Tuning a nanobody against a bacterial bAvd-like domain

The starting design is a 121-residue nanobody (VHH) that lies against a mostly helical surface of its target, a bacterial bAvd-like domain-containing protein. Every structure and binding effect described here is a computed prediction, and nothing has been measured.

Target sequence: MAKEVDAITQIYDFVLWFIPKIDKFPRNRRFVLGDRIEVLTLEILELLIEAAYTRRKSTLLRTANLKLEKLRYLVRLAKDLQAINLKAYGHAAKLLDGAGRSIGGWLKYSENEKPQASV

Starting nanobody: QVQLQESGGGLVQAGGSLRLSCAASRSIDNVASLNWYRQPPGMQRELVATILRNDMPFYADSVKGRFTISRDRARNTVYLQMNSLKPEDTGVYYCNARAIDEDDDELVEYWGQGTQVTVSS

The two are predicted to dock like this:
């Protein structure tokens, strides 16, 4: 099961799609909520890239999974504060659910294999 | 809307090589990612290789060092060079693109029809 490549690709694709929407947040939401979402999304991507090059991946993947949960809440908050509309939120939620399944699958895979030399 | 068509599959002996091609009906310069999936007999479809918009490639552990994904932007074509093939590489290989649909402002997937790769012992 090649969940590692799915997770990286799905988060990268999410970044390309969602980050431009942050540029359109109302200014009073962009500097606090928008910046937090952007930083969190990029941190998830960086953790997944590092996990692809590290043999002991489970800590990195657990951290990414926790940050993804935070991201889901912040994206919902963006919808509740009307920084994004309901259609954009629905699509974002679908994308993050897919990425979450891929990160979770990668974590299960990494925990079920014997430790091995990374990269 | 992007239409994808794979070619280059076939029967090959273990240790051999194949090069898969995926022709796109329109420009692939600005897609979010281009991907090769495979479906082994009786198993679920799995991602094998991806190439991101910035041309950074990623590979499943099972194919690292043996497979290379690339693209030709001028020809709107994605390639998968498969070397040192093993019987476990047998399956239907699918080309996939993830792109932003500017009309709906959604990230959508496009799939090819698949091409069979069979690696004999």
């Amino acid at each position: 099961m090649a969940k590692e490549v799915d997770a990286i690709t799905q988060i990268y694709d999410f970044v390309l799609w969602f980050i431009p929407k942050i540029d359109k947040f109302p200014r009073n939401r962009r500097f606090v909520l928008g910046d937090r979402i952007e930083v969190l999304t990029l941190e998830i991507l960086e953790l997944l890239i590092e996990a692809a090059y590290t043999r002991r991946k489970s800590t990195l993947l657990r951290t990414a999974n926790l940050k993804l949960e935070k991201l889901r809440y912040l994206v919902r908050l963006a919808k509740d504060l009307q920084a994004i509309n309901l259609k954009a939120y629905g699509h974002a939620a679908k994308l993050l659910d897919g990425a979450g399944r891929s990160i979770g699958g990668w974590l299960k895979y990494s925990e079920n294999e014997k430790p091995q030399a990374s990269v | 809307q992007v239409q994808l068509q794979e070619s280059g599959g076939g029967l090959v002996q273990a240790g051999g090589s194949l090069r898969l091609s995926c022709a796109a009906s329109r420009s692939i310069d600005n897609v979010a990612s281009l991907n090769w999936y495979r479906q082994p007999p009786g198993m679920q479809r799995e991602l094998v290789a991806t190439i991101l918009r910035n041309d950074m490639p990623f590979y499943a552990d099972s194919v690292k060092g043996r497979f290379t994904i690339s693209r030709d932007r001028a020809r709107n074509t994605v390639y998968l060079q498969m070397n040192s093939l093993k019987p476990e590489d047998t399956g239907v290989y699918y080309c996939n693109a993830r792109a932003i649909d500017e009309d709906d402002d959604e990230l959508v997937e496009y799939w090819g029809q698949g091409t069979q790769v069979t690696v004999s012992s």

Residues are numbered sequentially along each chain, without an antibody numbering scheme. In CDR1, the binder's A32 rests on target D13 and S33 hydrogen-bonds to it. In CDR2, T50, L52, R53 and F58 cover target V5, I8, T9, Y12 and L16. Framework L47 leans on target V5 and D6, while D61 sits near the like-charged target E4. CDR3, from R98 to L107, reaches target D13, W17, K21, K87, H91 and L95. Each mutant is made from, and compared with, the best design so far, called the baseline.

In which direction does A32V shift predicted affinity? Steeply downward. The binder's A32, in CDR1, lies against target D13, and with valine there the model finds no convincing way to dock the nanobody. The likely reason is that the space suits a methyl group, and a branched, greasy side chain crowds the aspartate. The baseline keeps alanine.

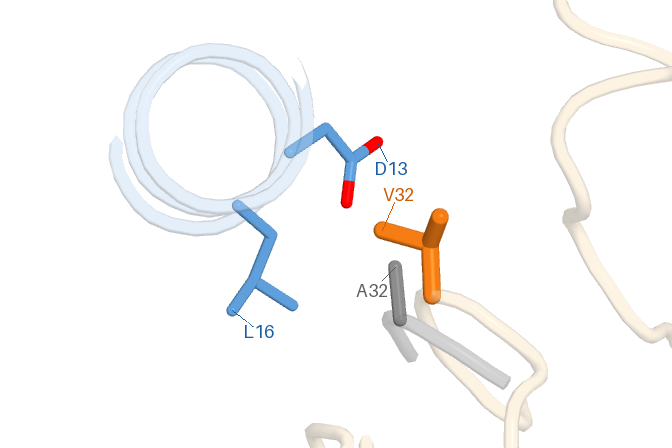
A32V beside target D13 and L16, with the old side chain in gray, the new one in orange and target residues in blue. These views use one predicted model apiece and draw its polar contacts as dashes; some don't hold up in repeat predictions, and the text doesn't count them.

Is N54S predicted to be a better binder, a worse one or equivalent? A worse one. N54, in CDR2, only grazes target Y12, yet the serine mutant has no reliable docked arrangement. So light a contact hardly explains the loss, though serine may be too short to fill the spot or support the loop. The change is dropped.

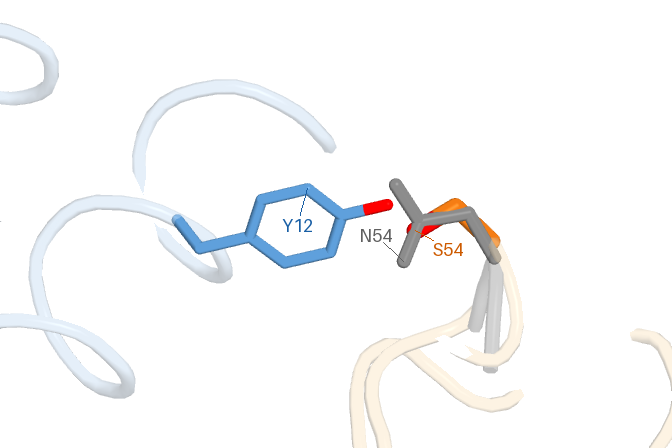
N54S shown with target Y12.

How do F58Q and E106Q together change binding? They are expected to erode it badly. F58, in CDR2, packs against target I8, and E106, in CDR3, against target H91. The double mutant cannot be placed with confidence. One change swaps an aromatic ring for a polar amide and the other removes a negative charge, and either could be responsible. Neither is kept.

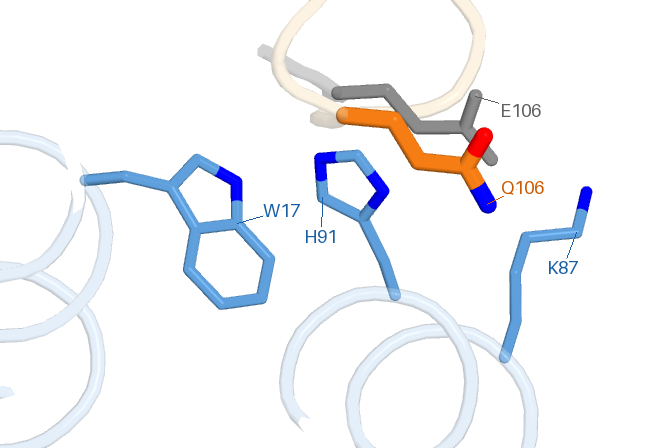
E106Q among target W17, K87 and H91.

Which way does F58Y move affinity? Neither way; predicted affinity is about the same. The binder's tyrosine keeps the phenylalanine's contact with target I8 and also touches target V5. The ring presumably does the work on this nonpolar patch, with the hydroxyl tolerated but adding little. F58 stays in the baseline.

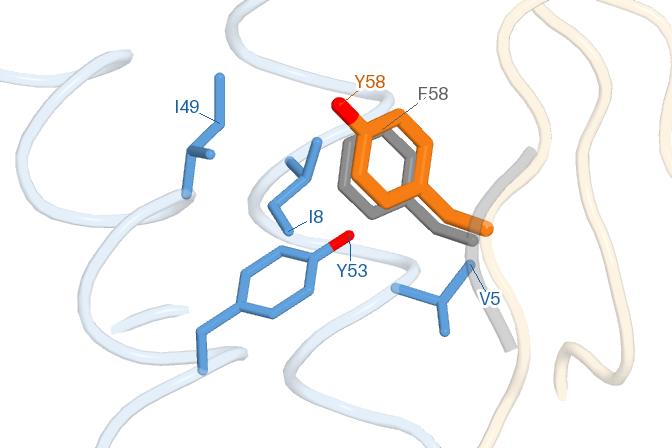
F58Y with target V5, I8, I49 and Y53.

Does L52R make a better, worse or equivalent binder? A worse binder, by prediction. L52, in CDR2, lies against the ring of target Y12, and with arginine the binding mode becomes uncertain. Target D13 is nearby and might seem to invite a positive charge, but a compact nonpolar side chain appears to fit better than a long charged one. Leucine remains.

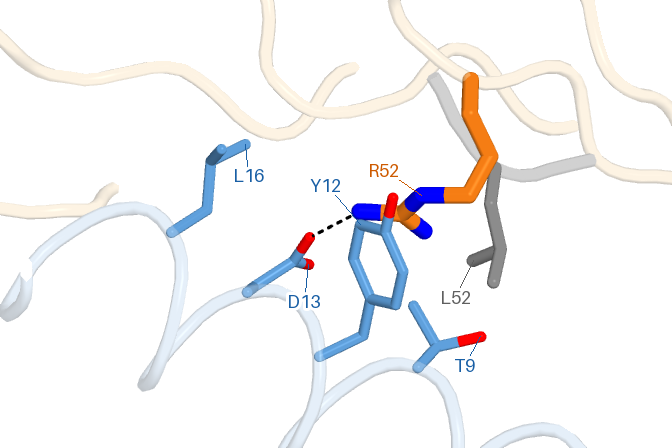
L52R near target T9, Y12, D13 and L16.

What does A32L do to binding? It sharply erodes predicted binding. The CDR1 alanine's contact with target D13 gives way to a complex that cannot be modelled with any assurance. Leucine branches farther from the backbone than valine and fares poorly too, which suggests that bulk itself is the trouble. Alanine is retained.

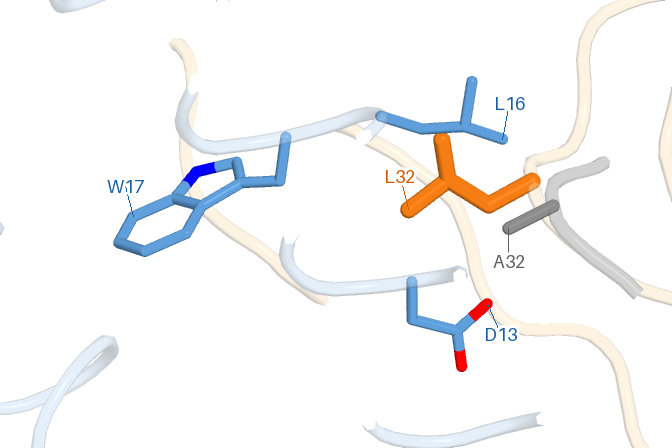
A32L next to target D13, L16 and W17.

Does I100V send affinity up, down or neither? Down, in the prediction. I100, in CDR3, packs against target W17, and the valine mutant yields no trustworthy pose. Valine is just one carbon smaller, so the isoleucine's extra reach probably matters for covering the broad indole ring. The baseline is unchanged.

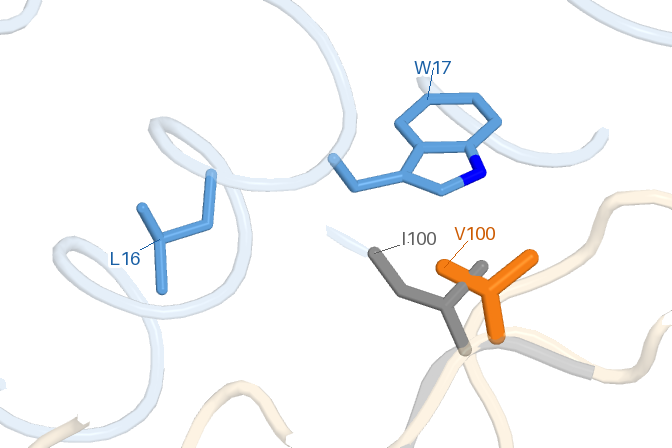
I100V alongside target L16 and W17.

Is the mutant carrying R53K and Y59T better, worse or equivalent? It is predicted to bind better. Both changes are in CDR2. R53 packs on target L16, whereas K53 lies across both L16 and Y12. Position 59 only brushes target V5, as tyrosine or as threonine. Nearby, the binder's L52 gains contact with target T9, and N54 now packs on target Y12 and forms a backbone hydrogen bond with it. The loop seems to settle closer to the helix, but the gain cannot be assigned to either change alone. Both enter the baseline.

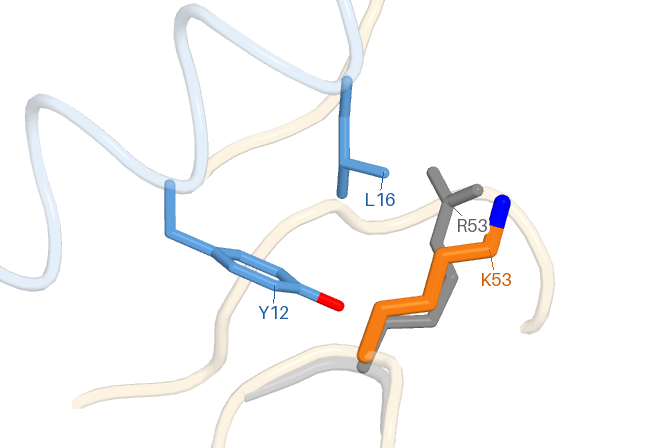
R53K with target Y12 and L16.

How does D104E affect binding? It boosts predicted binding. D104, in CDR3, makes a backbone hydrogen bond with target K87. Glutamate keeps that bond and adds a salt bridge to the same lysine, while the binder's neighboring D105 gains a hydrogen bond to target W17. The extra methylene plausibly brings the same negative charge within reach of its partner. E104 is carried forward.

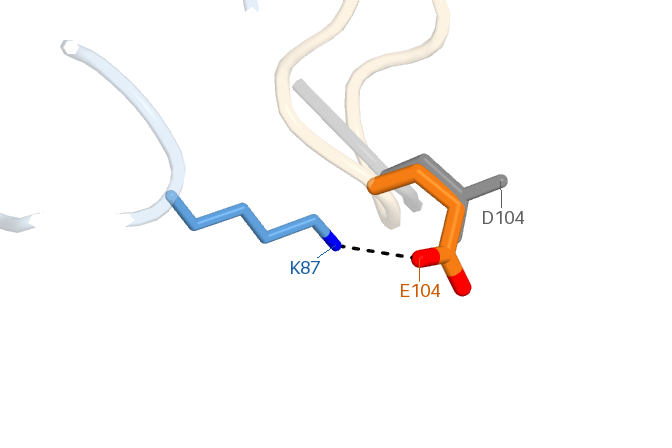
D104E and target K87.

In which direction does S33P push affinity? Predicted affinity falls a long way. S33, in CDR1, hydrogen-bonds to target D13, and the proline mutant has no dependable fit on the target. Proline removes the hydroxyl, but it also removes the backbone NH and restricts the chain, so a distorted CDR1 may matter more than the lost bond. Serine stays.

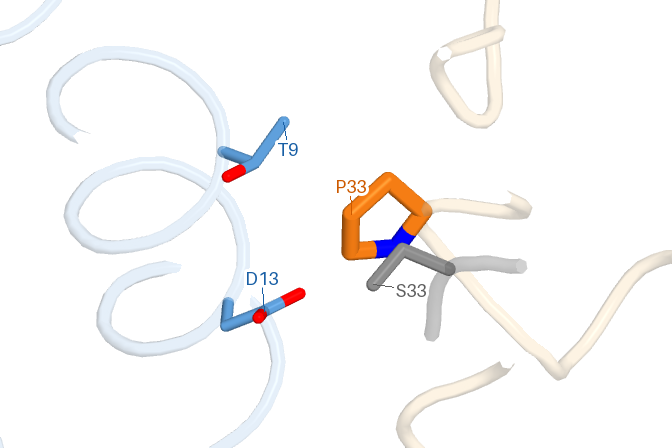
S33P near target T9 and D13.

Is L107M better, worse or equivalent as a binder? Better, as modelled. L107, in CDR3, packs on target D13 and L95 and makes a backbone hydrogen bond with target H91. Methionine keeps the D13 and H91 contacts but leaves L95. The binder's A32 and S33 also lose their contacts with target D13, and L52 loses target T9. These losses do not explain an improvement; perhaps a flexible, unbranched nonpolar chain simply sits more comfortably here. M107 joins the baseline.

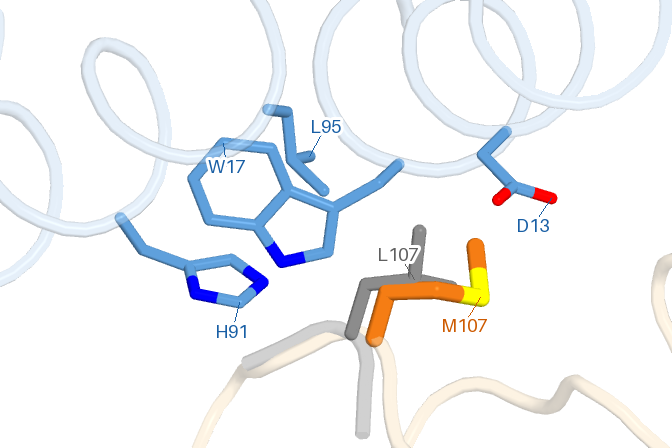
L107M among target D13, W17, H91 and L95.

What happens to binding with R98N? It is predicted to erode severely. R98, in CDR3, began by packing on target D13 and in the present baseline forms a salt bridge with it. With asparagine, no credible complex emerges. A short neutral side chain probably leaves the aspartate within the interface without a countercharge. Arginine is kept.

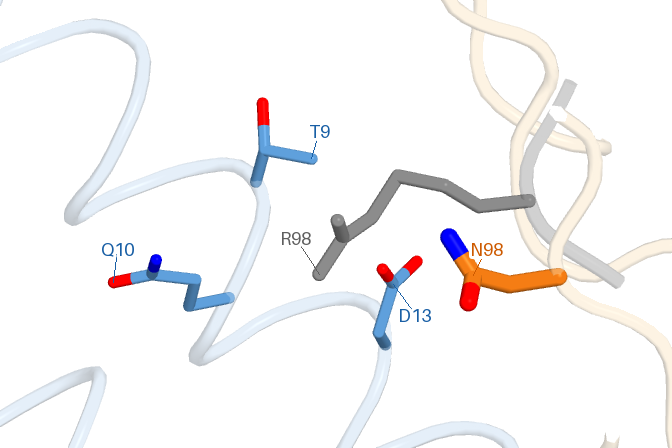
R98N with target T9, Q10 and D13.

Which way does N54I take affinity? It likely stays about where it is. The backbone hydrogen bond between this CDR2 position and target Y12 survives, and isoleucine adds packing against the tyrosine. Given the earlier loss with serine, size may count for more than polarity here, although that mutant was made on a different baseline. N54 is retained.

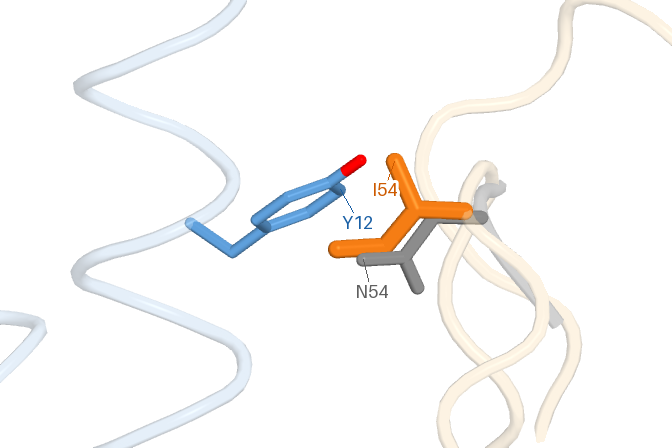
N54I beside target Y12.

Does F58D give a better, worse or equivalent binder? A much worse one is predicted. In the baseline, the CDR2 phenylalanine covers target V5 and I8, and with aspartate the docking is no longer well defined. A small charged group is presumably a poor partner for these hydrocarbon side chains. That fits the tolerance of tyrosine, and suggests that F58Q could have contributed to the earlier double mutant's loss. The ring stays.

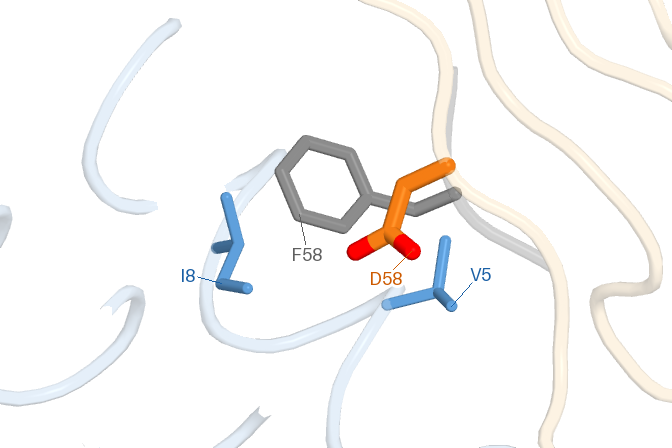
F58D with target V5 and I8.

How does M107R alter binding? It greatly weakens predicted binding. M107, in CDR3, packs on target D13 and has a backbone hydrogen bond with target H91, while the arginine mutant finds no clear pose. Arginine might in principle pair with D13, but the binder's R98 already does. With leucine workable and methionine better, the site seems to favor a medium-sized uncharged chain. Methionine remains.

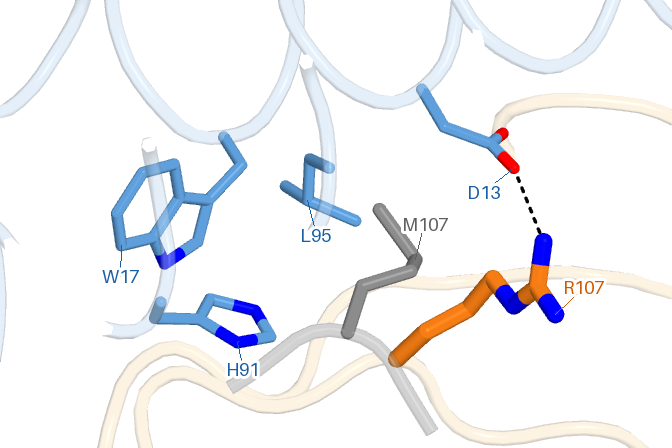
M107R among target D13, W17, H91 and L95.

Does N35Q move affinity up, down or neither? Far down, according to the prediction. Asparagine and glutamine at this CDR1 position both barely reach target T9. The mutant even restores hydrogen bonds from the binder's S33 to target D13 and from T50 to target T9, so the contacts do not account for the drop. The longer side chain may disturb the nanobody's own packing. The change is discarded.

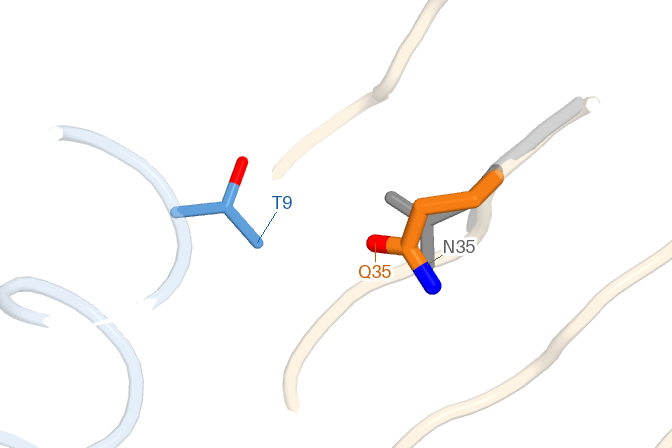
N35Q near target T9.

Is L52Y better, worse or equivalent? It is expected to bind far worse. Like leucine, tyrosine at this CDR2 position packs on target Y12. It also packs on and hydrogen-bonds to target T9, and the binder's F58 picks up target A52. However, T50 loses target V5, K53 loses target Y12, and N54 loses its backbone bond to Y12. The large ring appears to buy its own contacts by displacing its neighbors, so, like arginine, it may be too big. L52 stays.

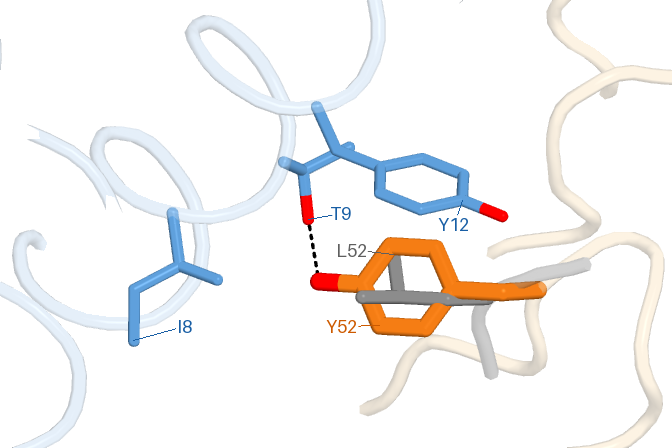
L52Y with target I8, T9 and Y12.

What does K53F do to binding? It erodes predicted binding heavily. Lysine and phenylalanine at this CDR2 position both pack on target Y12 and L16, so the contacts offer no explanation. Arginine and lysine both have a flexible stem and a positive tip, which may suit this spot better than a rigid ring. Lysine is kept.

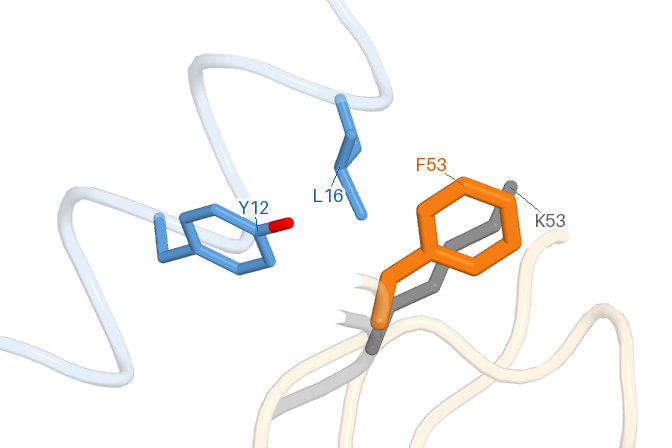
K53F against target Y12 and L16.

The best design overall carries R53K, Y59T, D104E and L107M. It is predicted to bind far better than the starting nanobody, and its interface is modelled with confidence.

Final nanobody: QVQLQESGGGLVQAGGSLRLSCAASRSIDNVASLNWYRQPPGMQRELVATILKNDMPFTADSVKGRFTISRDRARNTVYLQMNSLKPEDTGVYYCNARAIDEDEDEMVEYWGQGTQVTVSS

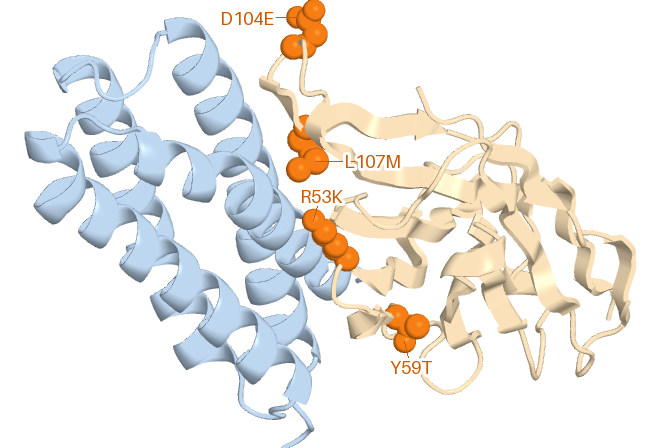
The final complex, with the target in pale blue, the binder in pale orange and the side chains that differ from the start as orange spheres.

On the target's nonpolar stretch of V5, I8, Y12 and L16, the predictions favor close-fitting cover from CDR2. That means phenylalanine or tyrosine at binder position 58, leucine at 52, and asparagine or isoleucine at 54, where a backbone hydrogen bond engages target Y12. Lysine is favored at 53, though its gain is seen only together with T59. The binder's L47 and T50 complete the cover over target V5.

From CDR3, the predictions favor well-placed charges: R98 for target D13, glutamate at 104 for target K87, and D105 for target K21 and W17, the last of these binder positions being untested by substitution. They also favor isoleucine at 100 against target W17, and methionine at 107, which touches target D13 and, with E106, meets target H91.

The predictions count against extra bulk at binder positions 32, 35 and 52, proline at 33, phenylalanine at 53, aspartate at 58, arginine at 107, and shortening the side chains at 54, 98 and 100. Added contacts alone are a poor guide on this surface, where the favored changes are mostly modest adjustments of length and shape that keep a residue's chemistry.